# Editing a nanobody against an ABM domain-containing protein

The target, an ABM domain-containing protein from Gammaproteobacteria: MELNTDSGHVTVIIDVSFTESPEVVTAFIRDEQTPFIVNQGGDQLERFEWYLDEDSQSGTLIEAFHSPAAWEILADKVLGSPVNIRFGELFTINNFTVLGALTPKLNEKLQAMNPQIKSYVGGAC

The starting nanobody, numbered sequentially along the chain: QVQLQESGGGLVQAGGSLRLSCAASGGPVSSFSFGWFRQAPGKEREFVAASRIGSGSTYYADSVRGRFTISRDNAKNTVYLEMNSLKPEDTAVYYCAATYYNFTDIDDEKRYAFWGQGTQVTVSS

Co-folded model of the target and the binder:
């Protein structure tokens, strides 16, 4: 692992809650969403991970991309898809955070999501 | 992609009733969360009501709760705002808005990606 003084990576963190059973949402994540995202994302996607707290019926989705452009490519395939619609039906988004550099094009796409945006300042990966 | 057109505004006497319609094209109303917003002259735009994707659960601003009802008609691809017991302070331009997702803060206008052009409601004393 080397110190990274300049990162192009983008990480998207989505905190959610849900009212359906943990079994229903887990089946969606494992059997529908993740296979679709991996198939559509290919080499655009560095990380796609879900974590759930079944007792509070809350969760966190982490998506990572090696660039803002990589995120844009996947988002264009996902938006309006049956998987994306089902995500909207199952989950309430509590918080939407973007970690990384932004381009003007991404700013326009993200306006309706109103994300919390934080710039990279250093680290190691 | 989804396009929204409001109608049904007009002049009504205080205590009267009016139903606003929001016709959607470019996608089924079942695939979105919907909100109604209003803006009175010289005031900021404010939240009125929302219908969440999936459950269809509703949420209302305190000022309209018990008087206004948001609903959907999937066959007509239309969202409604039924307004009863109208007051002069309900005078405003009313906007229909849509988003792909359910959000905890569904009353925040920044969550909505698609907007209609508005319809005027005037309540006379």
């Amino acid at each position: 692992m080397e110190l990274n003084t300049d990162s192009g990576h983008v990480t998207v963190i989505i905190d959610v809650s849900f009212t359906e059973s943990p079994e229903v949402v887990t089946a969606f994540i494992r059997d529908e969403q993740t296979p679709f995202i991996v198939n559509q994302g290919g080499d655009q996607l560095e990380r796609f991970e879900w974590y759930l707290d079944e007792d509070s019926q809350s969760g966190t989705l982490i998506e990572a991309f090696h660039s803002p452009a990589a995120w844009e490519i996947l988002a264009d395939k996902v938006l309006g898809s049956p998987v994306n619609i089902r995500f909207g039906e199952l989950f309430t988004i509590n918080n939407f955070t973007v970690l990384g550099a932004l381009t003007p094009k991404l700013n326009e796409k993200l306006q309706a999501m109103n994300p919390q945006i934080k710039s990279y300042v250093g680290g190691a990966c | 992609q989804v396009q929204l057109q409001e109608s049904g505004g007009g002049l009504v006497q205080a205590g009267g009733s009016l139903r606003l319609s929001c016709a959607a094209s470019g996608g089924p109303v079942s695939s979105f969360s919907f909100g109604w917003f209003r803006q009175a002259p010289g005031k900021e735009r404010e939240f009125v009501a929302a219908s969440r994707i999936g459950s269809g659960s509703t949420y209302y601003a305190d000022s309209v709760r018990g008087r206004f009802t948001i609903s959907r008609d999937n066959a007509k691809n239309t969202v409604y705002l039924e307004m009863n017991s109208l007051k002069p302070e309900d005078t405003a331009v009313y906007y229909c808005a849509a988003t792909y997702y359910n959000f905890t803060d569904i009353d925040d206008e920044k969550r909505y990606a698609f907007w209609g052009q508005g319809t005027q409601v005037t309540v006379s004393s």

All structures and effects on binding described here are computational predictions, not measurements.

1. The first design made the edit T104S in the binder's CDR3, where Thr104 paired backbones with target Ile93 and hydrogen-bonded to target Asn94. The edit was predicted to make the nanobody bind better, and it was kept. Ser104 preserved these bonds and also nestled against Asn94, perhaps because dropping the methyl group allowed a closer fit.

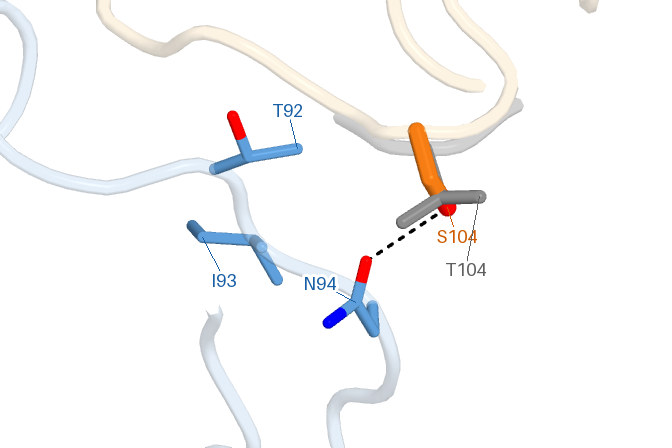
T104S beside target Thr92, Ile93 and Asn94, with the old side chain gray, the new one orange and target residues blue. Here and below, any dashes link polar atoms that lie close in one sampled model; the description keeps to bonds found in a majority of the models.

2. Y100H/R111W changed two CDR3 residues: Tyr100 lay against target Leu79 and Gly80, and Arg111 hydrogen-bonded to the backbone of target Met113. Predicted binding dropped sharply from the best design so far, and the pair was discarded. No reliable pose emerged. A smaller, more polar ring by the leucine or a bulky indole by the target backbone could have been responsible.

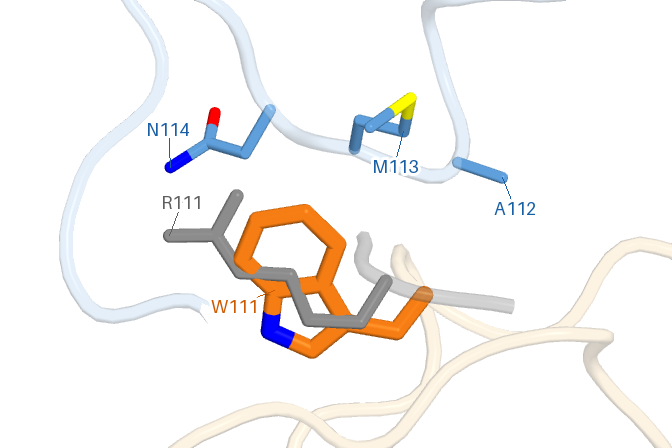
R111W with target Ala112, Met113 and Asn114.

3. F103M/R111Y replaced Phe103, which rested on target Ile93 and Met113, along with Arg111 and its bond to the target backbone. The result was likely a far poorer binder than the best design so far and was set aside. Its placement was uncertain. Flexible methionine may fill a hydrophobic patch less well than a flat ring, but the tyrosine could equally have been the cause.

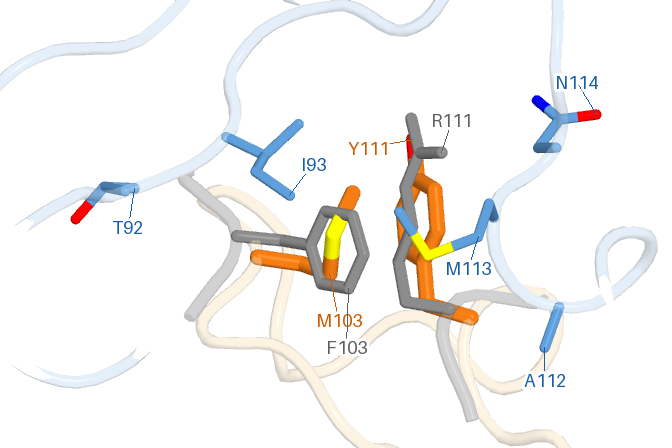
F103M and R111Y with target Ile93, Ala112 and Met113.

4. I53W/S104N altered Ile53 in CDR2, which touched target Gly88 and Glu89, and Ser104, next to target Ile93 and Asn94. Together the edits greatly weakened the modelled interaction and were dropped. The binder had no dependable pose. Both side chains grew, so crowding was plausible at either site.

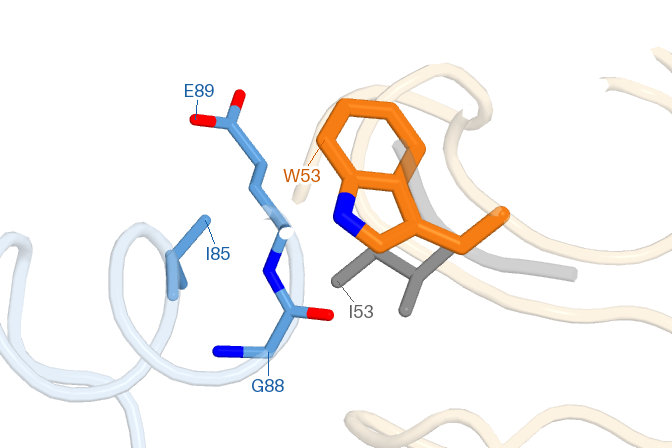
I53W with target Ile85, Gly88 and Glu89.

5. Y100G/N102P removed the ring beside target Leu79 and Gly80 and replaced Asn102, which hydrogen-bonded to target Thr92 and paired backbones with Ile93. The binder was predicted to bind much worse, so neither edit stayed. Gly100 bonded to target Asn84 through its backbone, and Pro102 met target Phe87 and Gly88 while keeping the Ile93 pairing. However, the Thr92 bond vanished, and binder Ile53 left target Gly88 and Glu89. The new contacts apparently could not replace the old ones.

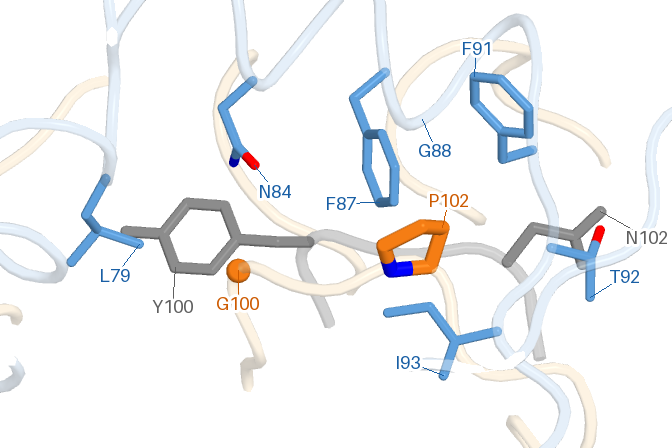
Y100G and N102P with target Leu79, Asn84, Phe87, Thr92 and Ile93.

6. P28T/D108N changed a CDR1 and a CDR3 residue, neither in steady contact with the target. Predicted binding rose, and both edits were carried forward. The new residues also stayed off the target. Elsewhere, binder Ser104 and Arg111 gained hydrogen bonds to the backbones of target Ile93 and Asn114, respectively, while other contacts lapsed, including the bond from binder Tyr101 to target Asn84. Altered loop flexibility, or one less negative charge facing an acidic target, may have helped.

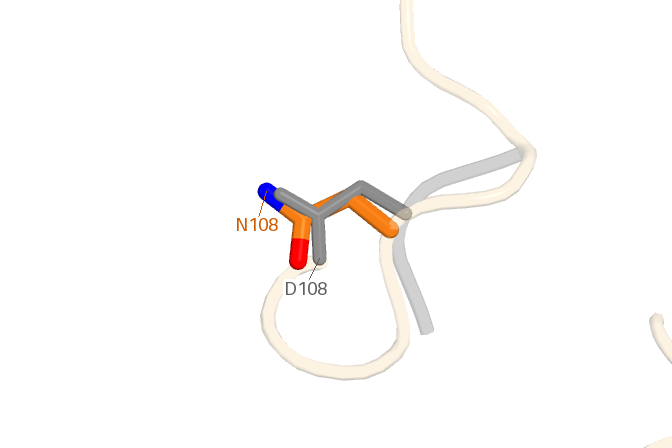
D108N, with no target residue close enough to be drawn.

7. G54P changed a CDR2 glycine that only grazed target Ile85 and Glu89. This was likely a much poorer binder than the best design so far and was not kept. Pro54 pressed against Glu89, while binder Ser104 and Arg111 lost their newly gained bonds. The loop may need glycine's backbone freedom, which proline severely restricts.

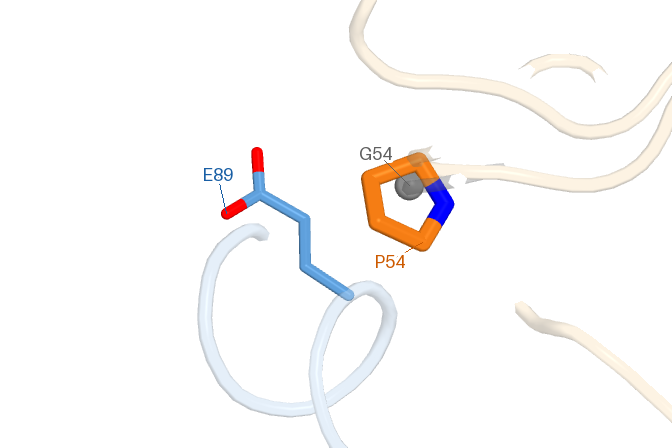
G54P by target Glu89, with the old binder laid onto the new pose.

8. S104N on its own replaced the serine that hydrogen-bonded to target Ile93 and Asn94. It weakened the predicted interaction, and serine stayed. Asn104 retained the backbone pairing and still touched Asn94, but lost serine's other hydrogen bonds. The longer amide probably suited this strand less well. The setback was milder than in design 4, hinting that Trp53 had added to that loss.

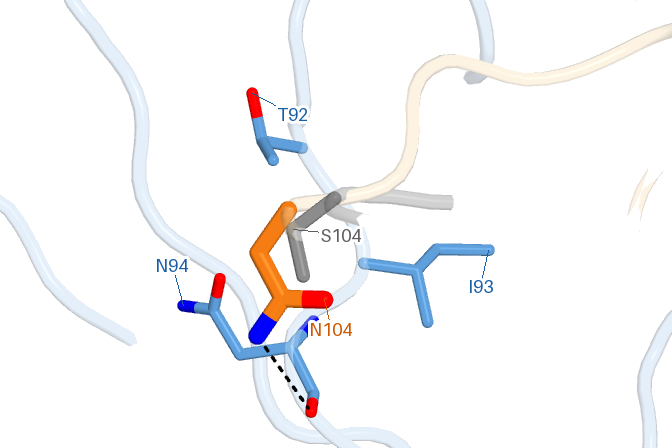
S104N with target Thr92, Ile93 and Asn94.

9. I53S exchanged the isoleucine, now lying against target Ile85 and Gly88, for a small polar residue. It was predicted to make the nanobody bind far worse and was rejected. Ser53 hydrogen-bonded to the Gly88 backbone but gave up the packing, and several CDR3 contacts shifted. This face of the target helix seemed to reward nonpolar bulk more than a hydrogen bond.

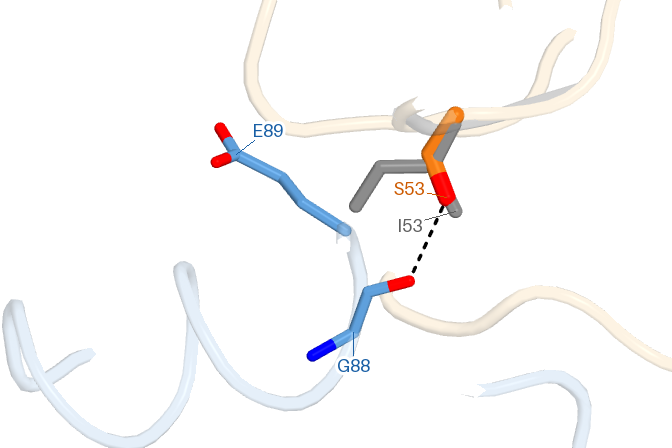
I53S by target Gly88 and Glu89, with the old binder laid onto the new pose.

10. Y101I/N102D edited the middle of CDR3. Tyr101 leaned on target Ile93 and Met113, while Asn102 bonded to the backbones of target Gly88, Phe91 and Ile93. Computed binding fell steeply, and the pair was dropped. No trustworthy pose was found. Isoleucine lacks the ring's reach, and aspartate cannot donate side-chain hydrogen bonds to backbone carbonyls, so either could have mattered.

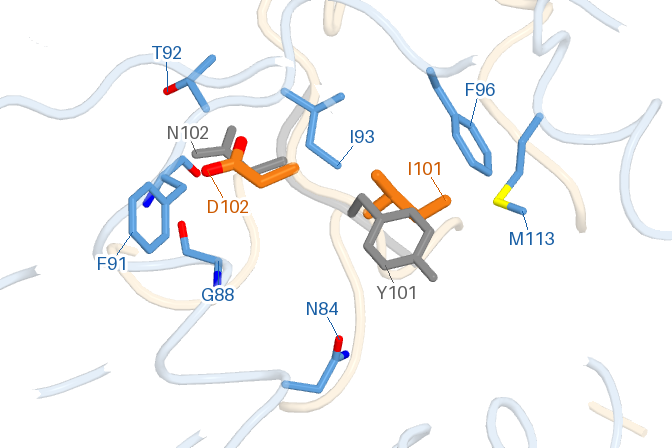
Y101I and N102D near target Gly88, Phe91, Ile93 and Met113, with the variant laid onto the earlier design's pose.

11. R111H/A113I replaced binder Arg111, bonded to the backbones of target Met113 and Asn114, and binder Ala113, which brushed target Ala112 and Met113. The result was likely a far better binder and became the best design so far. His111 hydrogen-bonded to the backbone of target Ala112, and Ile113 settled against that same residue. Binder Tyr101 regained its bond to target Asn84, although Ser104 kept only its backbone pairing and packing. A compact polar group beside a larger hydrophobic one may fit this helix end well, but their contributions could not be separated.

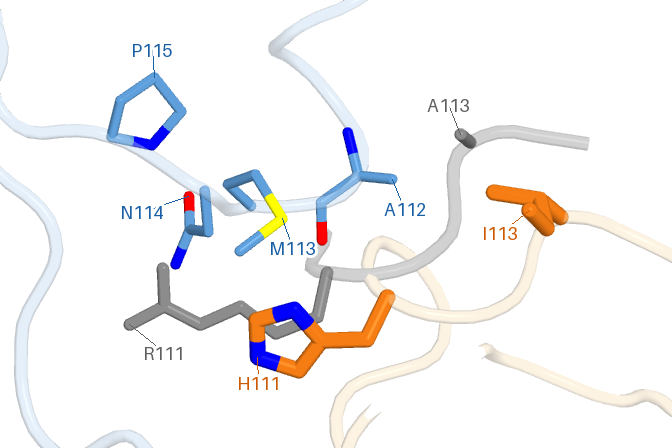
R111H and A113I with target Ala112, Met113, Asn114 and Pro115.

12. F103S removed the binder's ring from target Ile93 and Met113. It greatly weakened the predicted interaction, so phenylalanine stayed. The model could no longer place the binder reliably. As a single edit, it pointed to Phe103 as a hydrophobic anchor that a small hydroxyl side chain could not replace.

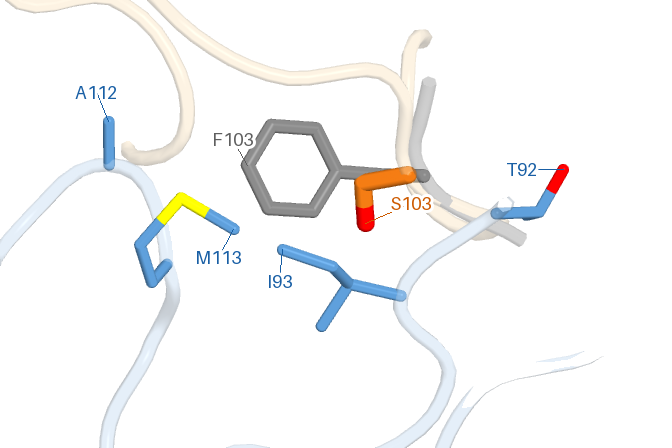
F103S with target Thr92, Ile93, Ala112 and Met113.

13. S30R/Y101F changed Ser30 in CDR1, which skimmed target Glu89, and Tyr101, which hydrogen-bonded to target Asn84 and contacted Phe87, Ile93 and Met113. The binder was predicted to bind worse, and the edits were left behind. Arg30 only brushed target Ile85, forming no salt bridge. Phe101 kept Ile93 and Met113 and reached target Leu79, but lost Asn84 and Phe87. The hydroxyl may help position the ring, though design 6 had improved without that bond and Arg30 could also have contributed.

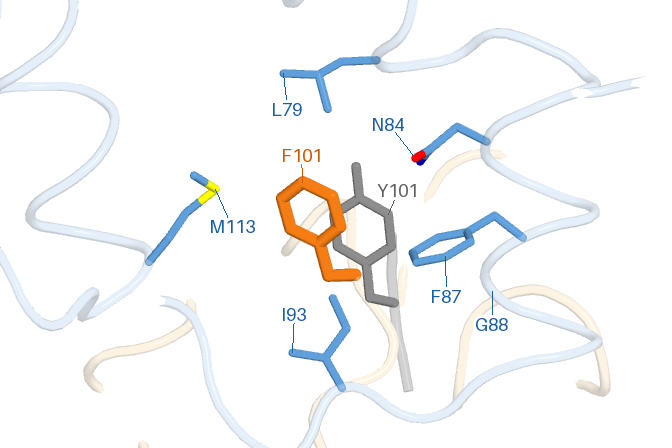
Y101F with target Leu79, Asn84, Phe87, Ile93 and Met113.

14. G54A/D105G altered two binder residues at the margin, Gly54 near target Glu89 and Asp105 near target Asn114. Predicted binding dropped far below the best design so far, and neither edit was retained. The pose was unresolved, so contacts offered no explanation. Taking a glycine from CDR2 and adding one to CDR3 could have disturbed either loop.

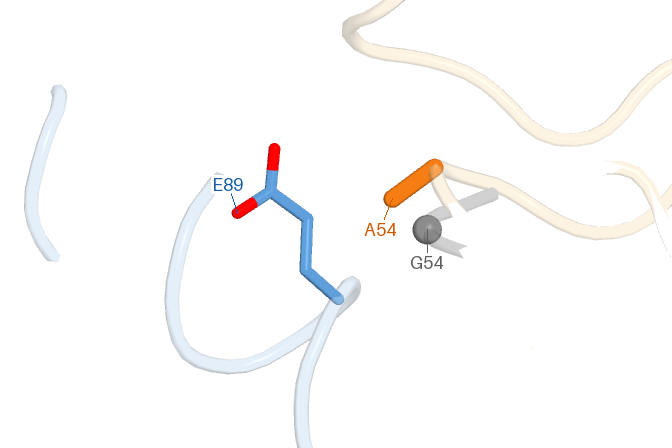
G54A near target Glu89, with the variant laid onto the earlier design's pose.

15. S104V replaced the serine that paired backbones with target Ile93 and lay against Asn94. This binder was likely on par with the best design so far, which remained in place. Val104 preserved these contacts, and binder Tyr100 regained target Gly80. The hydroxyl appeared dispensable by this stage, consistent with its having already lost its bond to Asn94.

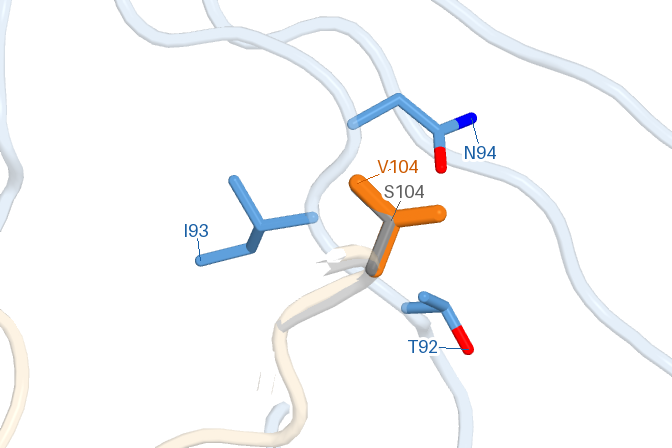
S104V with target Thr92, Ile93 and Asn94.

16. G54V put a branched side chain in place of the glycine at the edge of target Glu89. It strongly weakened the modelled interaction and was discarded. Val54 made firmer contact with Glu89, but binder Ser31 lost target Ile85. As with proline, the added contact may have come at the cost of loop shape.

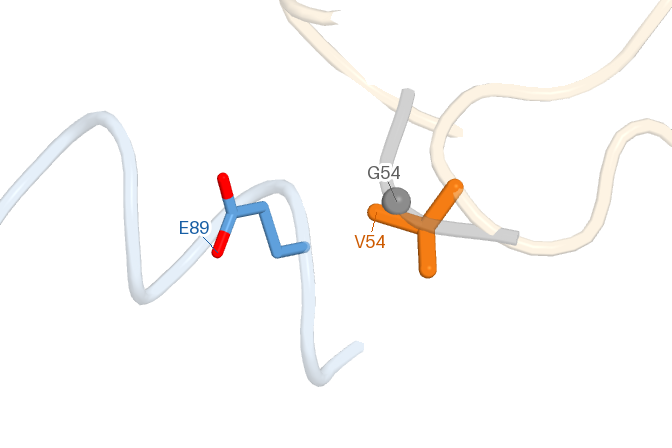
G54V with target Glu89.

17. S104T/H111R restored two starting residues, replacing Ser104 by target Ile93 and Asn94, and His111, bonded to the backbone of target Ala112. The nanobody was predicted to bind much worse, so serine and histidine stayed. Arg111 bonded to the backbones of target Ala112 and Met113. Thr104 bonded to Asn94 but lost the backbone pairing with Ile93. That loss may have mattered, and binder Ile113 was evidently not enough to hold the earlier gain.

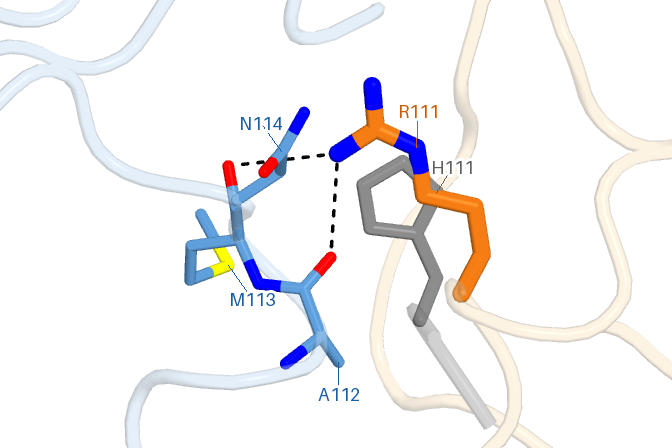
H111R with target Ala112, Met113 and Asn114.

18. G54D introduced an acidic residue where glycine just reached target Glu89. Predicted binding dropped, though less than with proline or valine, and glycine stayed. Asp54 also only grazed Glu89, while binder Arg52 took over the hydrogen bond to target Thr92 from Asn102. Aspartate tolerates glycine-like backbone angles better than proline or valine does, which might explain the smaller loss despite the neighbouring negative charge.

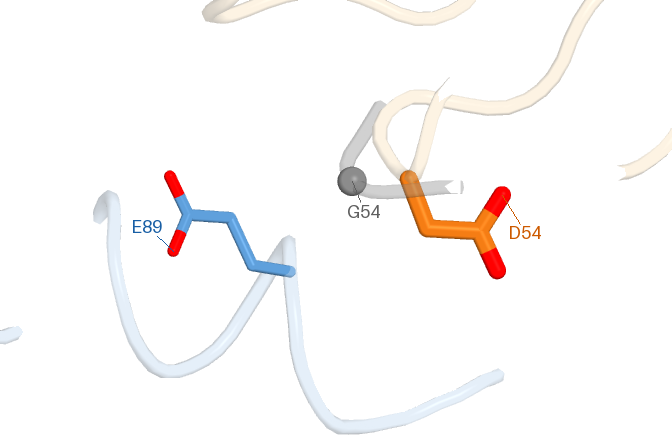
G54D with target Glu89.

Design 11 was the best overall. It carried P28T/T104S/D108N/R111H/A113I, had a confidently modelled interface and was predicted to bind far better than the starting nanobody.

Its sequence: QVQLQESGGGLVQAGGSLRLSCAASGGTVSSFSFGWFRQAPGKEREFVAASRIGSGSTYYADSVRGRFTISRDNAKNTVYLEMNSLKPEDTAVYYCAATYYNFSDIDNEKHYIFWGQGTQVTVSS

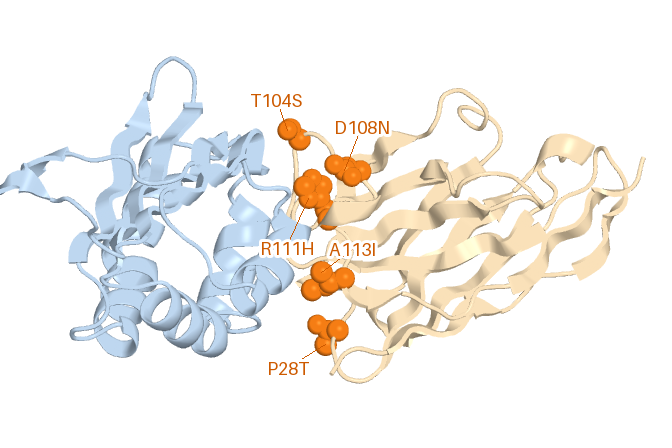
The final complex, with the target pale blue, the binder pale orange and side chains that differ from the start as orange spheres.

For this target, the predictions favor a CDR3 that covers target Ile93 and Met113 with aromatic rings, Tyr101 and Phe103, with Tyr100 alongside on target Leu79. They favor backbone pairing with target Ile93, made by binder Asn102, which also bonds to target Thr92, and by serine or valine at binder position 104. At target Ala112, they favor binder His111 and Ile113 together. In CDR2, they favor nonpolar Ile53 against target Gly88 and Glu89, followed by Gly54. Away from the interface, Thr28 and Asn108 helped as a pair.

The predictions argue against replacing binder Gly54, putting serine at binder positions 53 or 103, or using asparagine at 104. Large aromatics at 53 or 111 and substitutions at 100 to 102 also fared poorly, though they were only tested alongside other edits.